Interviewer: What is the target?

Designer: An XRE family transcriptional regulator from Eubacterium, or possibly one domain of it.

Interviewer: And the site?

Designer: Mainly the target's C-terminal helices and the loop leading into them, faced by a helical minibinder. All structures and changes in binding here come from computation, not measurement.

Interviewer: The target's sequence is: MDKKFEIGNKIREIRIKKNISVFELAYRTKTSQSHIYQIEGGAQNMSIELLFKIADTLETDPNTILGVKNTVASVDEALNELPFEMKSKLSVLFGAMINQIKEQETTN

The starting binder is: MTPFEKYEKKAKAMSKIVVDTLDNSKESNEKKMIFLSVLDHMTRGFEAVVRSMPDNEDTRGLLYGASLLKGTIYEQMEKASQ

The two are predicted to dock like this:
């Protein structure tokens, strides 16, 4: 079973558990219901931007959707423990990772 | 430049930022562990996204780069855990 199907199933599970309709998810993420159905069924790739919008709407860590077991319970709480210089460096590193993904989205 | 050479260079640049940040920091080992734990969290998410993309030279190179960065993260975690 490929990774897209696992991710799609996780989105559907979380959405249903939080009593959010496909219509509501599509509306709040500014995409079509057809697109949400395709993502949940594993039939279509999802951009990194749409992933973040879905995660925000479902009020969940993107890693939970991605099926990644987390050792950090809350990134926001962990960041609040760090001084500005460390948070700034994490932002730079995160931005570099996201840019690498975006480059492949435009070339694939 | 091959995709592996490209992503190796990027991973080494990120590793340098990690090492320099921690070496220059006056923060406790506890704070350094939090920094590394968040970075580990981000790197694992990055790997998961890349694995959902088509398997080709570029996505394999991205995973290779991530493995190099994880090596740095784990080395720094060991150092901070003393």
């Amino acid at each position: 079973m490929d990774k897209k199907f696992e991710i799609g199933n996780k989105i559907r599970e979380i959405r249903i558990k939080k009593n959010i309709s496909v219509f509501e998810l599509a509306y709040r993420t500014k995409t079509s219901q057809s697109h949400i159905y395709q993502i949940e069924g594993g039939a279509q790739n999802m951009s990194i931007e749409l992933l973040f919008k879905i995660a925000d709407t479902l009020e969940t860590d993107p890693n939970t959707i991605l099926g990644v077991k987390n050792t950090v319970a809350s990134v926001d709480e962990a960041l609040n423990e760090l001084p500005f210089e460390m948070k700034s460096k994490l932002s730079v590193l995160f931005g570099a990772m996201i840019n690498q993904i975006k480059e492949q989205e435009t070339t694939n | 430049m091959t995709p592996f050479e490209k992503y190796e260079k990027k991973a080494k640049a990120m590793s340098k930022i990690v090492v320099d940040t921690l070496d220059n920091s006056k923060e406790s080992n506890e704070k350094k562990m939090i920094f590394l734990s968040v970075l580990d969290h981000m790197t694992r998410g990055f790997e998961a996204v890349v694995r959902s993309m088509p398997d080709n030279e570029d996505t394999r190179g991205l995973l290779y780069g991530a493995s190099l960065l994880k090596g740095t993260i784990y080395e720094q975690m060991e150092k901070a855990s003393q």

Each step alters the reference, the best design so far. What does the substitution I17E do?

Designer: Binder Ile17, in helix 1, rests on target Leu93. Predicted affinity is essentially unchanged. Glutamate keeps that contact and forms a salt bridge with target Lys89, which may only repay the cost of partly burying a charge. The reference stays.

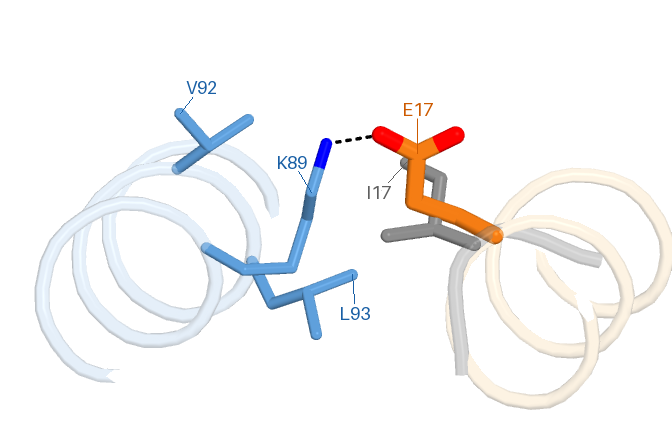
I17E near target Lys89, Val92 and Leu93, with the old side chain gray, the new one orange and target residues blue. Dashes in these pictures mark polar contacts in a single prediction; some don't hold up in repeat predictions, and the text doesn't count them.

Interviewer: What about K10I, on the same helix?

Designer: Binder Lys10 lies against target Gln100. Predicted affinity increases, and this becomes the reference. Isoleucine still meets Gln100, while binder Met14 gains target Ala96 and Met97. A compact nonpolar side chain probably helps this helix settle against the target.

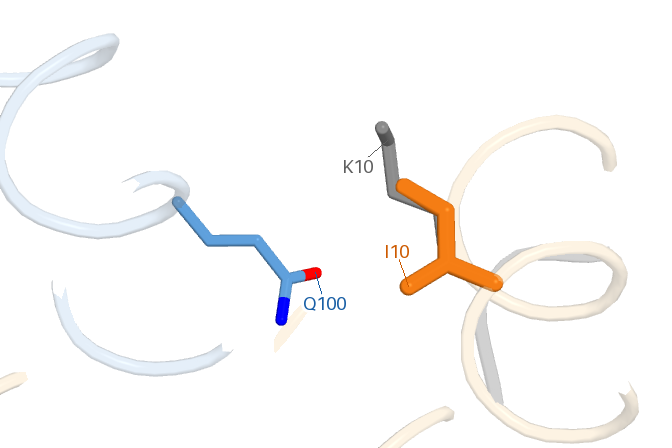
K10I beside target Gln100.

Interviewer: And E27D+F46T+S52K?

Designer: Binder Glu27, in a loop, touches target Pro83 and Met86. In helix 2, Phe46 covers target Met97, Gln100 and Ile101, and Ser52 meets target Lys3. Predicted binding is much weaker. Asp27 keeps its partners, Thr46 retains only Ile101, and Lys52 has no steady contact. Lost packing or repulsion from Lys3 could contribute, but the substitutions aren't separated.

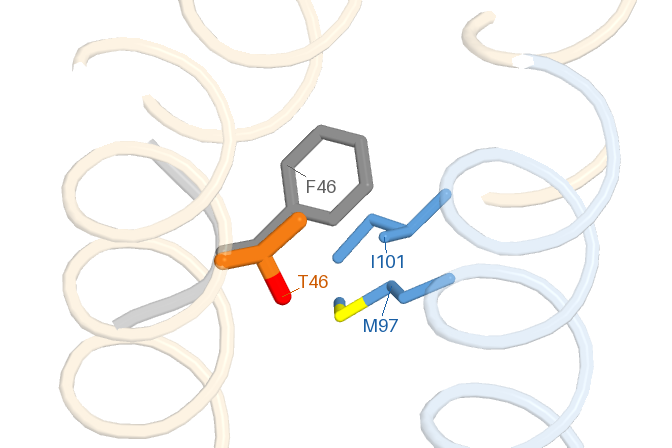
F46T near target Met97 and Ile101, with the old binder laid onto the new pose.

Interviewer: How does V38Y fare?

Designer: Binder Val38, in helix 2, sits on target Leu90. The modelled interaction gets weaker. Tyrosine also reaches target Val75 and Leu79, but binder Ser37 and His41 lose backbone hydrogen bonds to target Thr71. The bulky ring may push the helix off that loop.

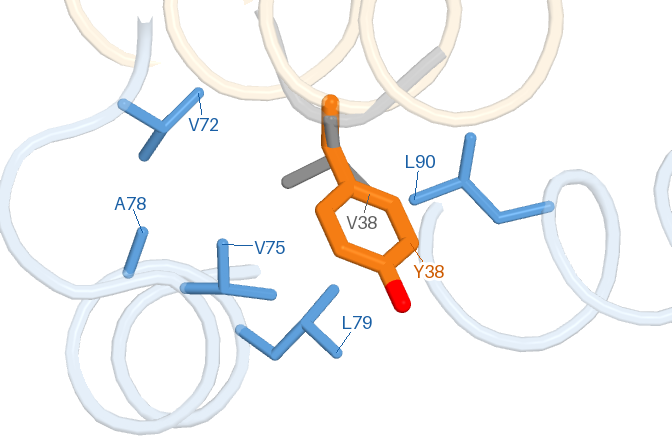
V38Y among target Val72, Val75, Ala78, Leu79 and Leu90.

Interviewer: Take H41S+R44K+D58R.

Designer: Binder His41 hydrogen-bonds to target Asp61, Asn63 and Thr71, Arg44 leans on target Val68, and Asp58, in helix 3, meets target Gln104. Predicted affinity falls sharply. Ser41 bonds to target Asn63 and Asn70 but loses Thr71, and Lys44 only grazes the loop. Arg58 adds hydrogen bonds around Gln104, while binder Tyr7 and Met53 lose that residue. A looser hold on the loop is one possible cause.

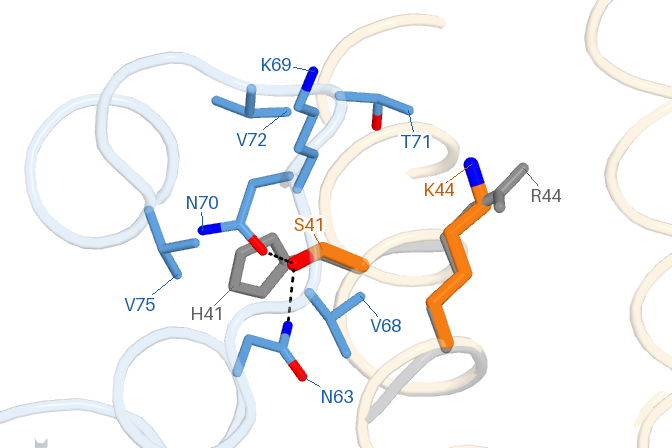
H41S+R44K near target Asn63, Val68, Asn70 and Thr71.

Interviewer: What happens with L62K?

Designer: Binder Leu62, in helix 3, rests against target Gln100. Predicted affinity decreases. Lysine hydrogen-bonds to target Gln104 and the Gln100 backbone, but binder Tyr7 loses its bond to Gln104 and Ile10 leaves Gln100. The new bonds seem to displace more useful contacts.

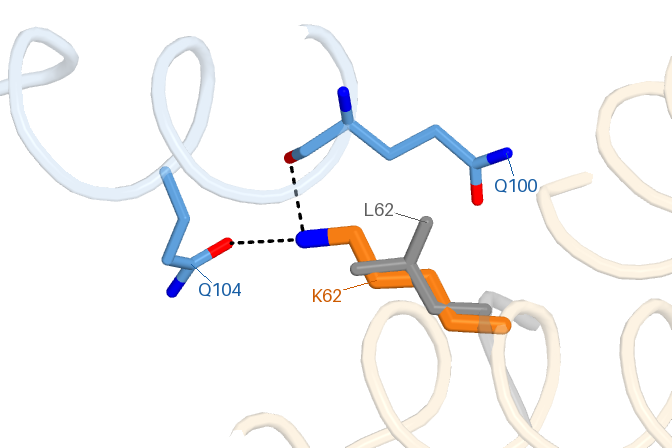
L62K beside target Gln100 and Gln104.

Interviewer: And Y7D+L22N+F35L?

Designer: Binder Tyr7 touches target Gln100 and bonds to Gln104, Leu22 grazes target Met86, and Phe35 nestles among target Leu82, Met86, Lys89 and Leu90. The modelled interaction gets far weaker, with no reliable placement of the binder. Removing two aromatic side chains could be costly, though no single substitution can be blamed.

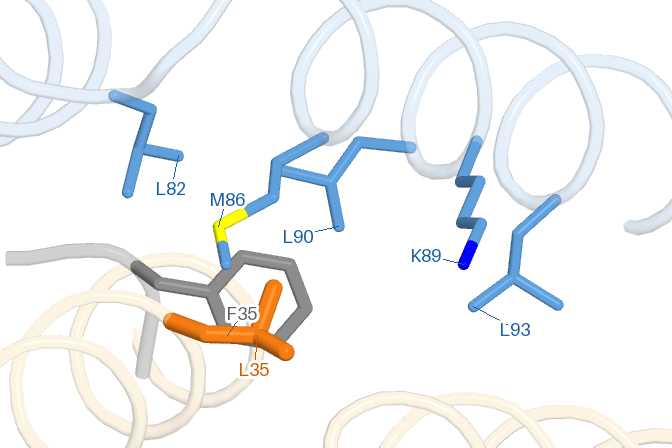
F35L near target Leu82, Met86, Lys89, Leu90 and Leu93.

Interviewer: What about Y7D+I10E+E27Q?

Designer: Binder Tyr7 and Ile10 share target Gln100, Tyr7 bonds to Gln104, and Glu27 lies on target Pro83 and Met86. Predicted binding is weaker. Gln27 keeps its contacts, but Asp7 and Glu10 hardly reach the target. Acidic side chains probably cover this stretch less well.

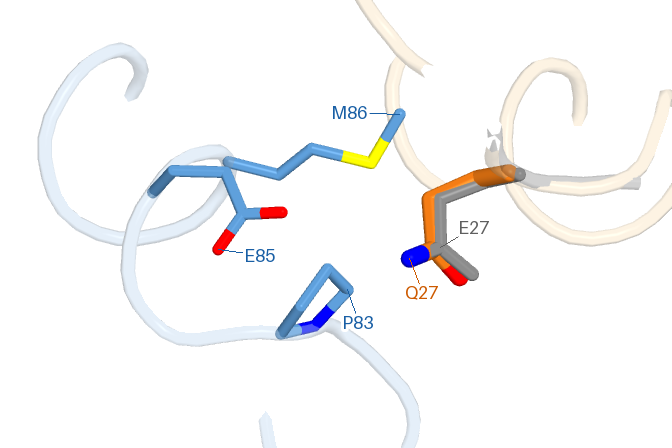
E27Q near target Pro83, Glu85 and Met86.

Interviewer: How about R51Q+D58S+L62R?

Designer: Binder Arg51 brushes target Lys3, while Asp58 and Leu62 meet target Gln104 and Gln100, respectively. Predicted affinity falls. Gln51 and Ser58 make little contact. Arg62 forms a salt bridge with target Glu103 and bonds to Gln104, yet binder Tyr7 and Ile10 lose the same contacts as with L62K. That suggests, without isolating it, that a long positive side chain disturbs its neighbors here.

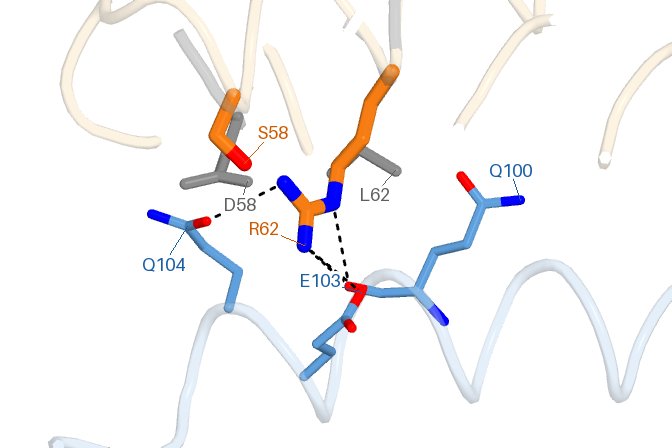
D58S+L62R near target Gln100, Glu103 and Gln104.

Interviewer: And Y7V+D40E+T43E?

Designer: Binder Tyr7 engages target Gln100 and Gln104, while Asp40 and Thr43, in helix 2, skim target Thr71 and Met97, respectively. The modelled interaction gets weaker. Glu40 now rests on Thr71 and Glu43 stays marginal, but Val7 cannot supply tyrosine's hydrogen bond, which may be part of the cost.

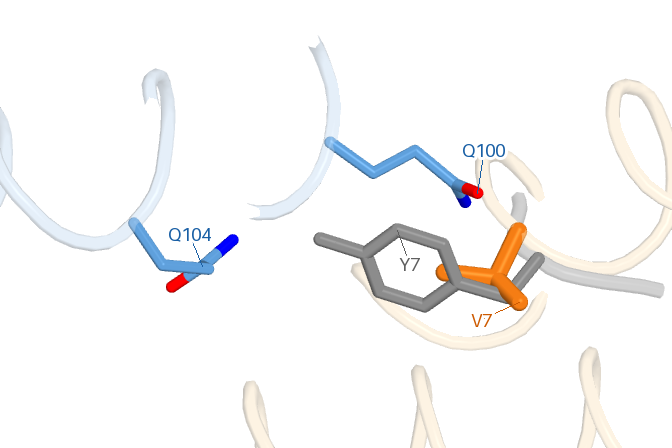
Y7V near target Gln100 and Gln104.

Interviewer: What does L22A+H41D+R51E do?

Designer: Binder Leu22 and Arg51 only brush target Met86 and Lys3, respectively. His41 bonds to target Asp61, Asn63 and Thr71 and lies against Asn70 and Val75. Predicted affinity rises, making this the reference. Asp41 bonds to target Thr71 and the backbones of Thr71 and Val72, keeping its own backbone bond to Asn63. Ala22 has no steady contact, and Glu51 stays barely in reach of Lys3. A carboxylate suits exposed backbone NH groups, so Asp41 plausibly helps, but the gain belongs to the three together.

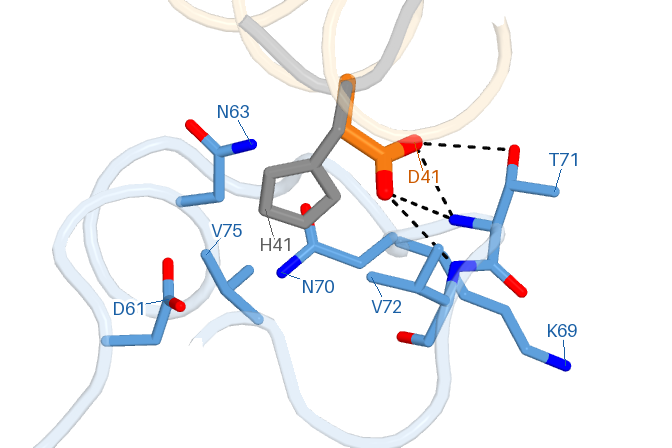
H41D near target Asp61, Asn63, Asn70, Thr71 and Val72.

Interviewer: Take I17F+V18R+L62D.

Designer: Binder Ile17 lies on target Lys89 and Leu93, Val18 grazes Leu93, and Leu62 meets target Gln100. Predicted affinity decreases steeply, and the binder's position becomes uncertain. Crowding near Leu93 or new charges in nonpolar surroundings might be responsible, but there are no dependable contacts to judge by.

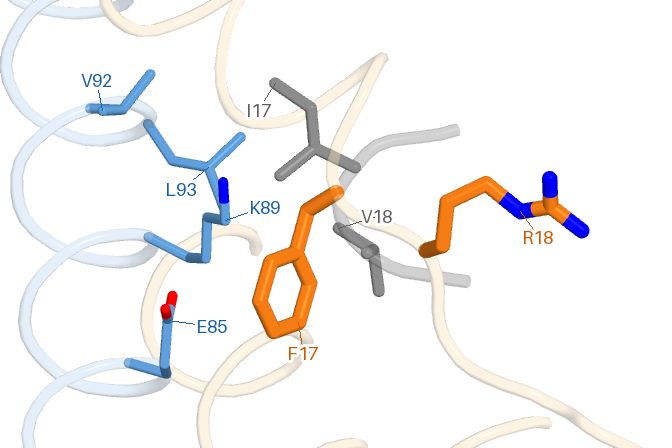
I17F+V18R near target Glu85, Lys89, Val92 and Leu93, with the variant laid onto the earlier design's pose.

Interviewer: And F35L+L39G+L62S?

Designer: Binder Phe35 and Leu39 together cover target Leu82, Met86, Leu90 and Leu93, and Leu62 touches target Gln100. Predicted binding is far weaker, again without a trustworthy arrangement. All three substitutions remove nonpolar bulk, and glycine can destabilize a helix, so both packing and fold may suffer.

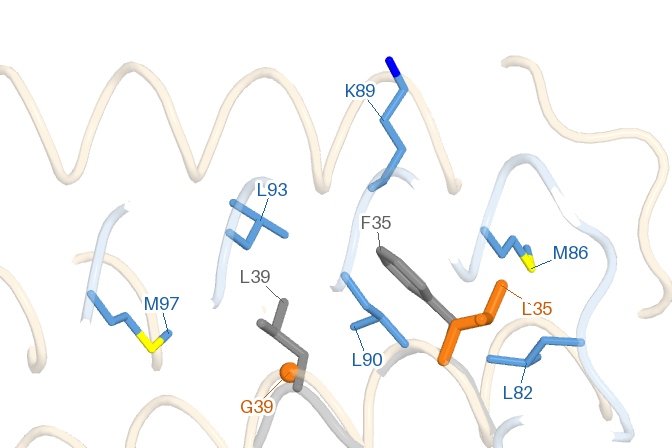
F35L+L39G near target Leu82, Met86, Leu90 and Leu93, with the variant laid onto the earlier design's pose.

Interviewer: What about F46Q?

Designer: Binder Phe46 spans target Met97, Gln100 and Ile101. Predicted affinity holds about level, so the reference stays. Glutamine still lies against Met97 and Ile101 and hydrogen-bonds to Gln100, perhaps making up for the missing ring.

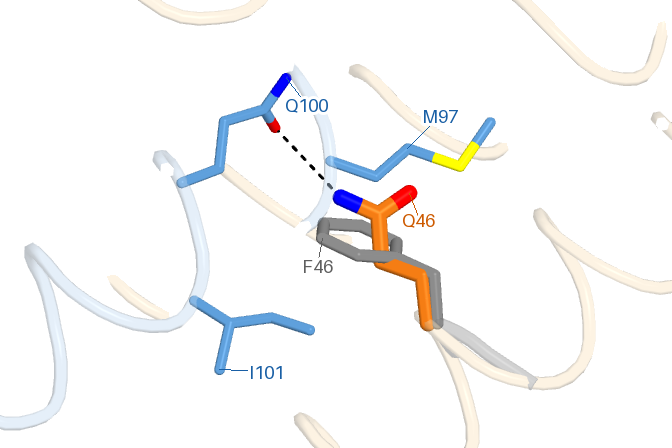
F46Q beside target Met97, Gln100 and Ile101.

Interviewer: And F46R?

Designer: It replaces the same ring over target Met97, Gln100 and Ile101. The modelled interaction hardly changes, and phenylalanine remains. Arginine makes the same contacts as glutamine. Reach may matter more than aromatic character here, which fits the shorter threonine losing Met97 earlier.

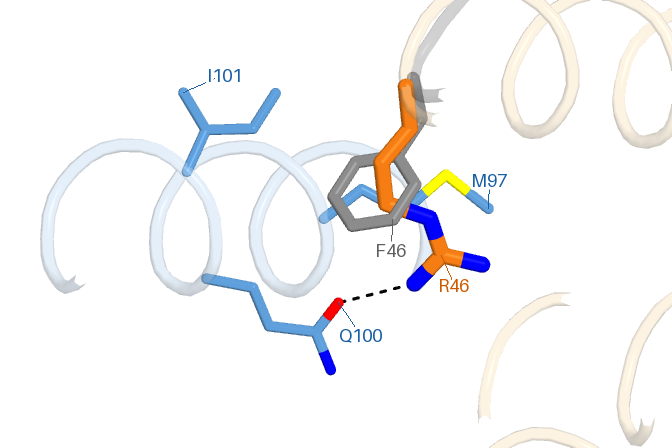
F46R beside target Met97, Gln100 and Ile101.

Interviewer: How does E27Q+R44K+A48M fare?

Designer: Binder Glu27 touches target Pro83 and Met86. Arg44 rests on target Val68 and bonds to Thr71 and the Lys69 backbone, and binder Ala48 sits on target Leu66. Predicted affinity falls. Gln27 loses Pro83 and Lys44 loses the hydrogen bonds, while Met48 spreads to target Lys3 and Val68. The added packing may not offset those losses, or may itself crowd the loop.

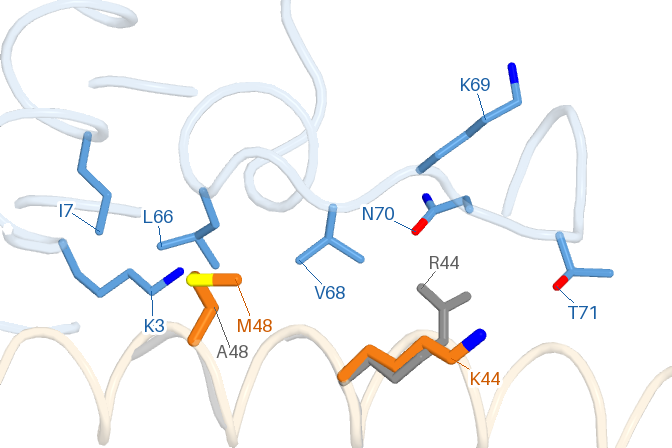
R44K+A48M near target Lys3, Leu66, Val68, Lys69 and Thr71.

Interviewer: What happens with D41L?

Designer: Binder Asp41 bonds to target Asn63, Thr71 and Val72 and lies against Asn70. The modelled interaction gets much weaker. Leucine touches only Val72, and binder Ser37 loses Thr71. Unlike aspartate or histidine, its side chain cannot hydrogen-bond, which probably leaves the loop's polar groups without a partner.

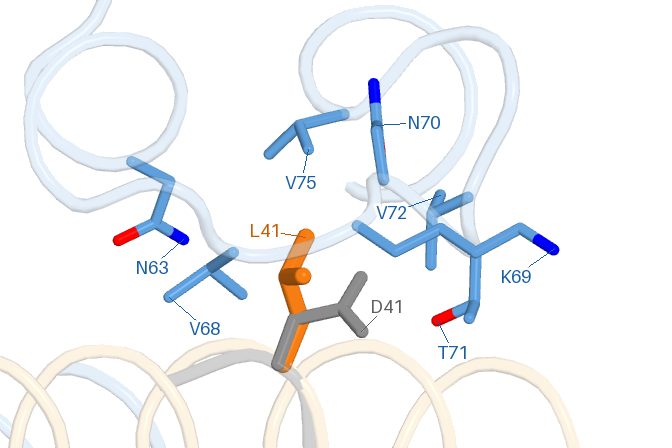
D41L near target Asn63, Asn70, Thr71 and Val72.

Interviewer: And A48S?

Designer: Binder Ala48, in helix 2, presses on target Leu66. Predicted affinity decreases markedly. Serine makes no lasting contact, and binder Arg44 loses target Val68 and Lys69. A hydroxyl likely fits poorly against leucine, and the disturbance appears to spread along the loop.

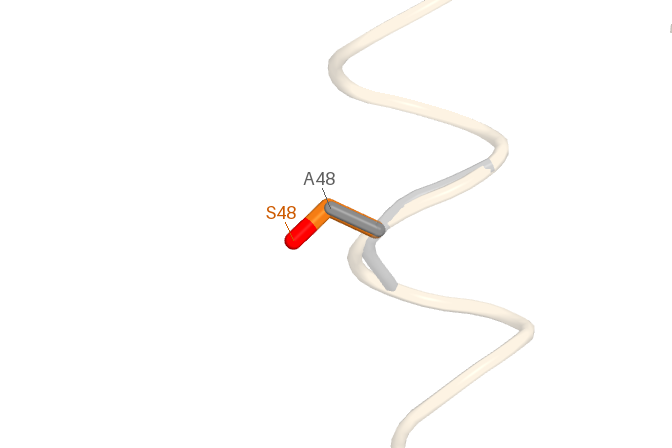
A48S, with the old binder laid onto the new pose and no target residue close enough to draw.

Interviewer: Which design comes out best overall?

Designer: The one carrying K10I+L22A+H41D+R51E. Its predicted binding is far stronger than the starting binder's, and its interface is modelled with confidence.

Its sequence is: MTPFEKYEKIAKAMSKIVVDTADNSKESNEKKMIFLSVLDDMTRGFEAVVESMPDNEDTRGLLYGASLLKGTIYEQMEKASQ

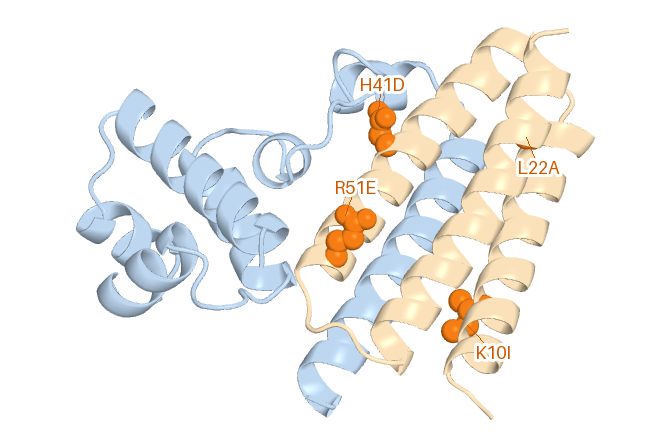
The final complex, with the target pale blue, the binder pale orange and side chains that differ from the start as orange spheres.

Interviewer: So what does this target want from a binder?

Designer: The predictions favor nonpolar packing along the target's helices and hydrogen bonds to its loop. Binder Met14, Ile34, Phe35, Val38, Leu39 and Met42 cover the hydrophobic face from target Ala78 to Met97, though the case for Phe35 and Leu39 rests on combined substitutions. Binder position 41 favors a hydrogen-bonding side chain, with aspartate in the best design, and Arg44 helps hold the same loop. Alanine suits binder position 48, against target Leu66. Around target Gln100 and Gln104, the predictions favor binder Ile10, Leu62 and probably Tyr7. Binder position 17 tolerates glutamate, and 46 tolerates glutamine or arginine.

They argue against tyrosine at binder position 38, leucine at 41, serine at 48 and lysine at 62. A new hydrogen bond or salt bridge doesn't ensure stronger predicted binding, especially when neighboring residues lose their contacts.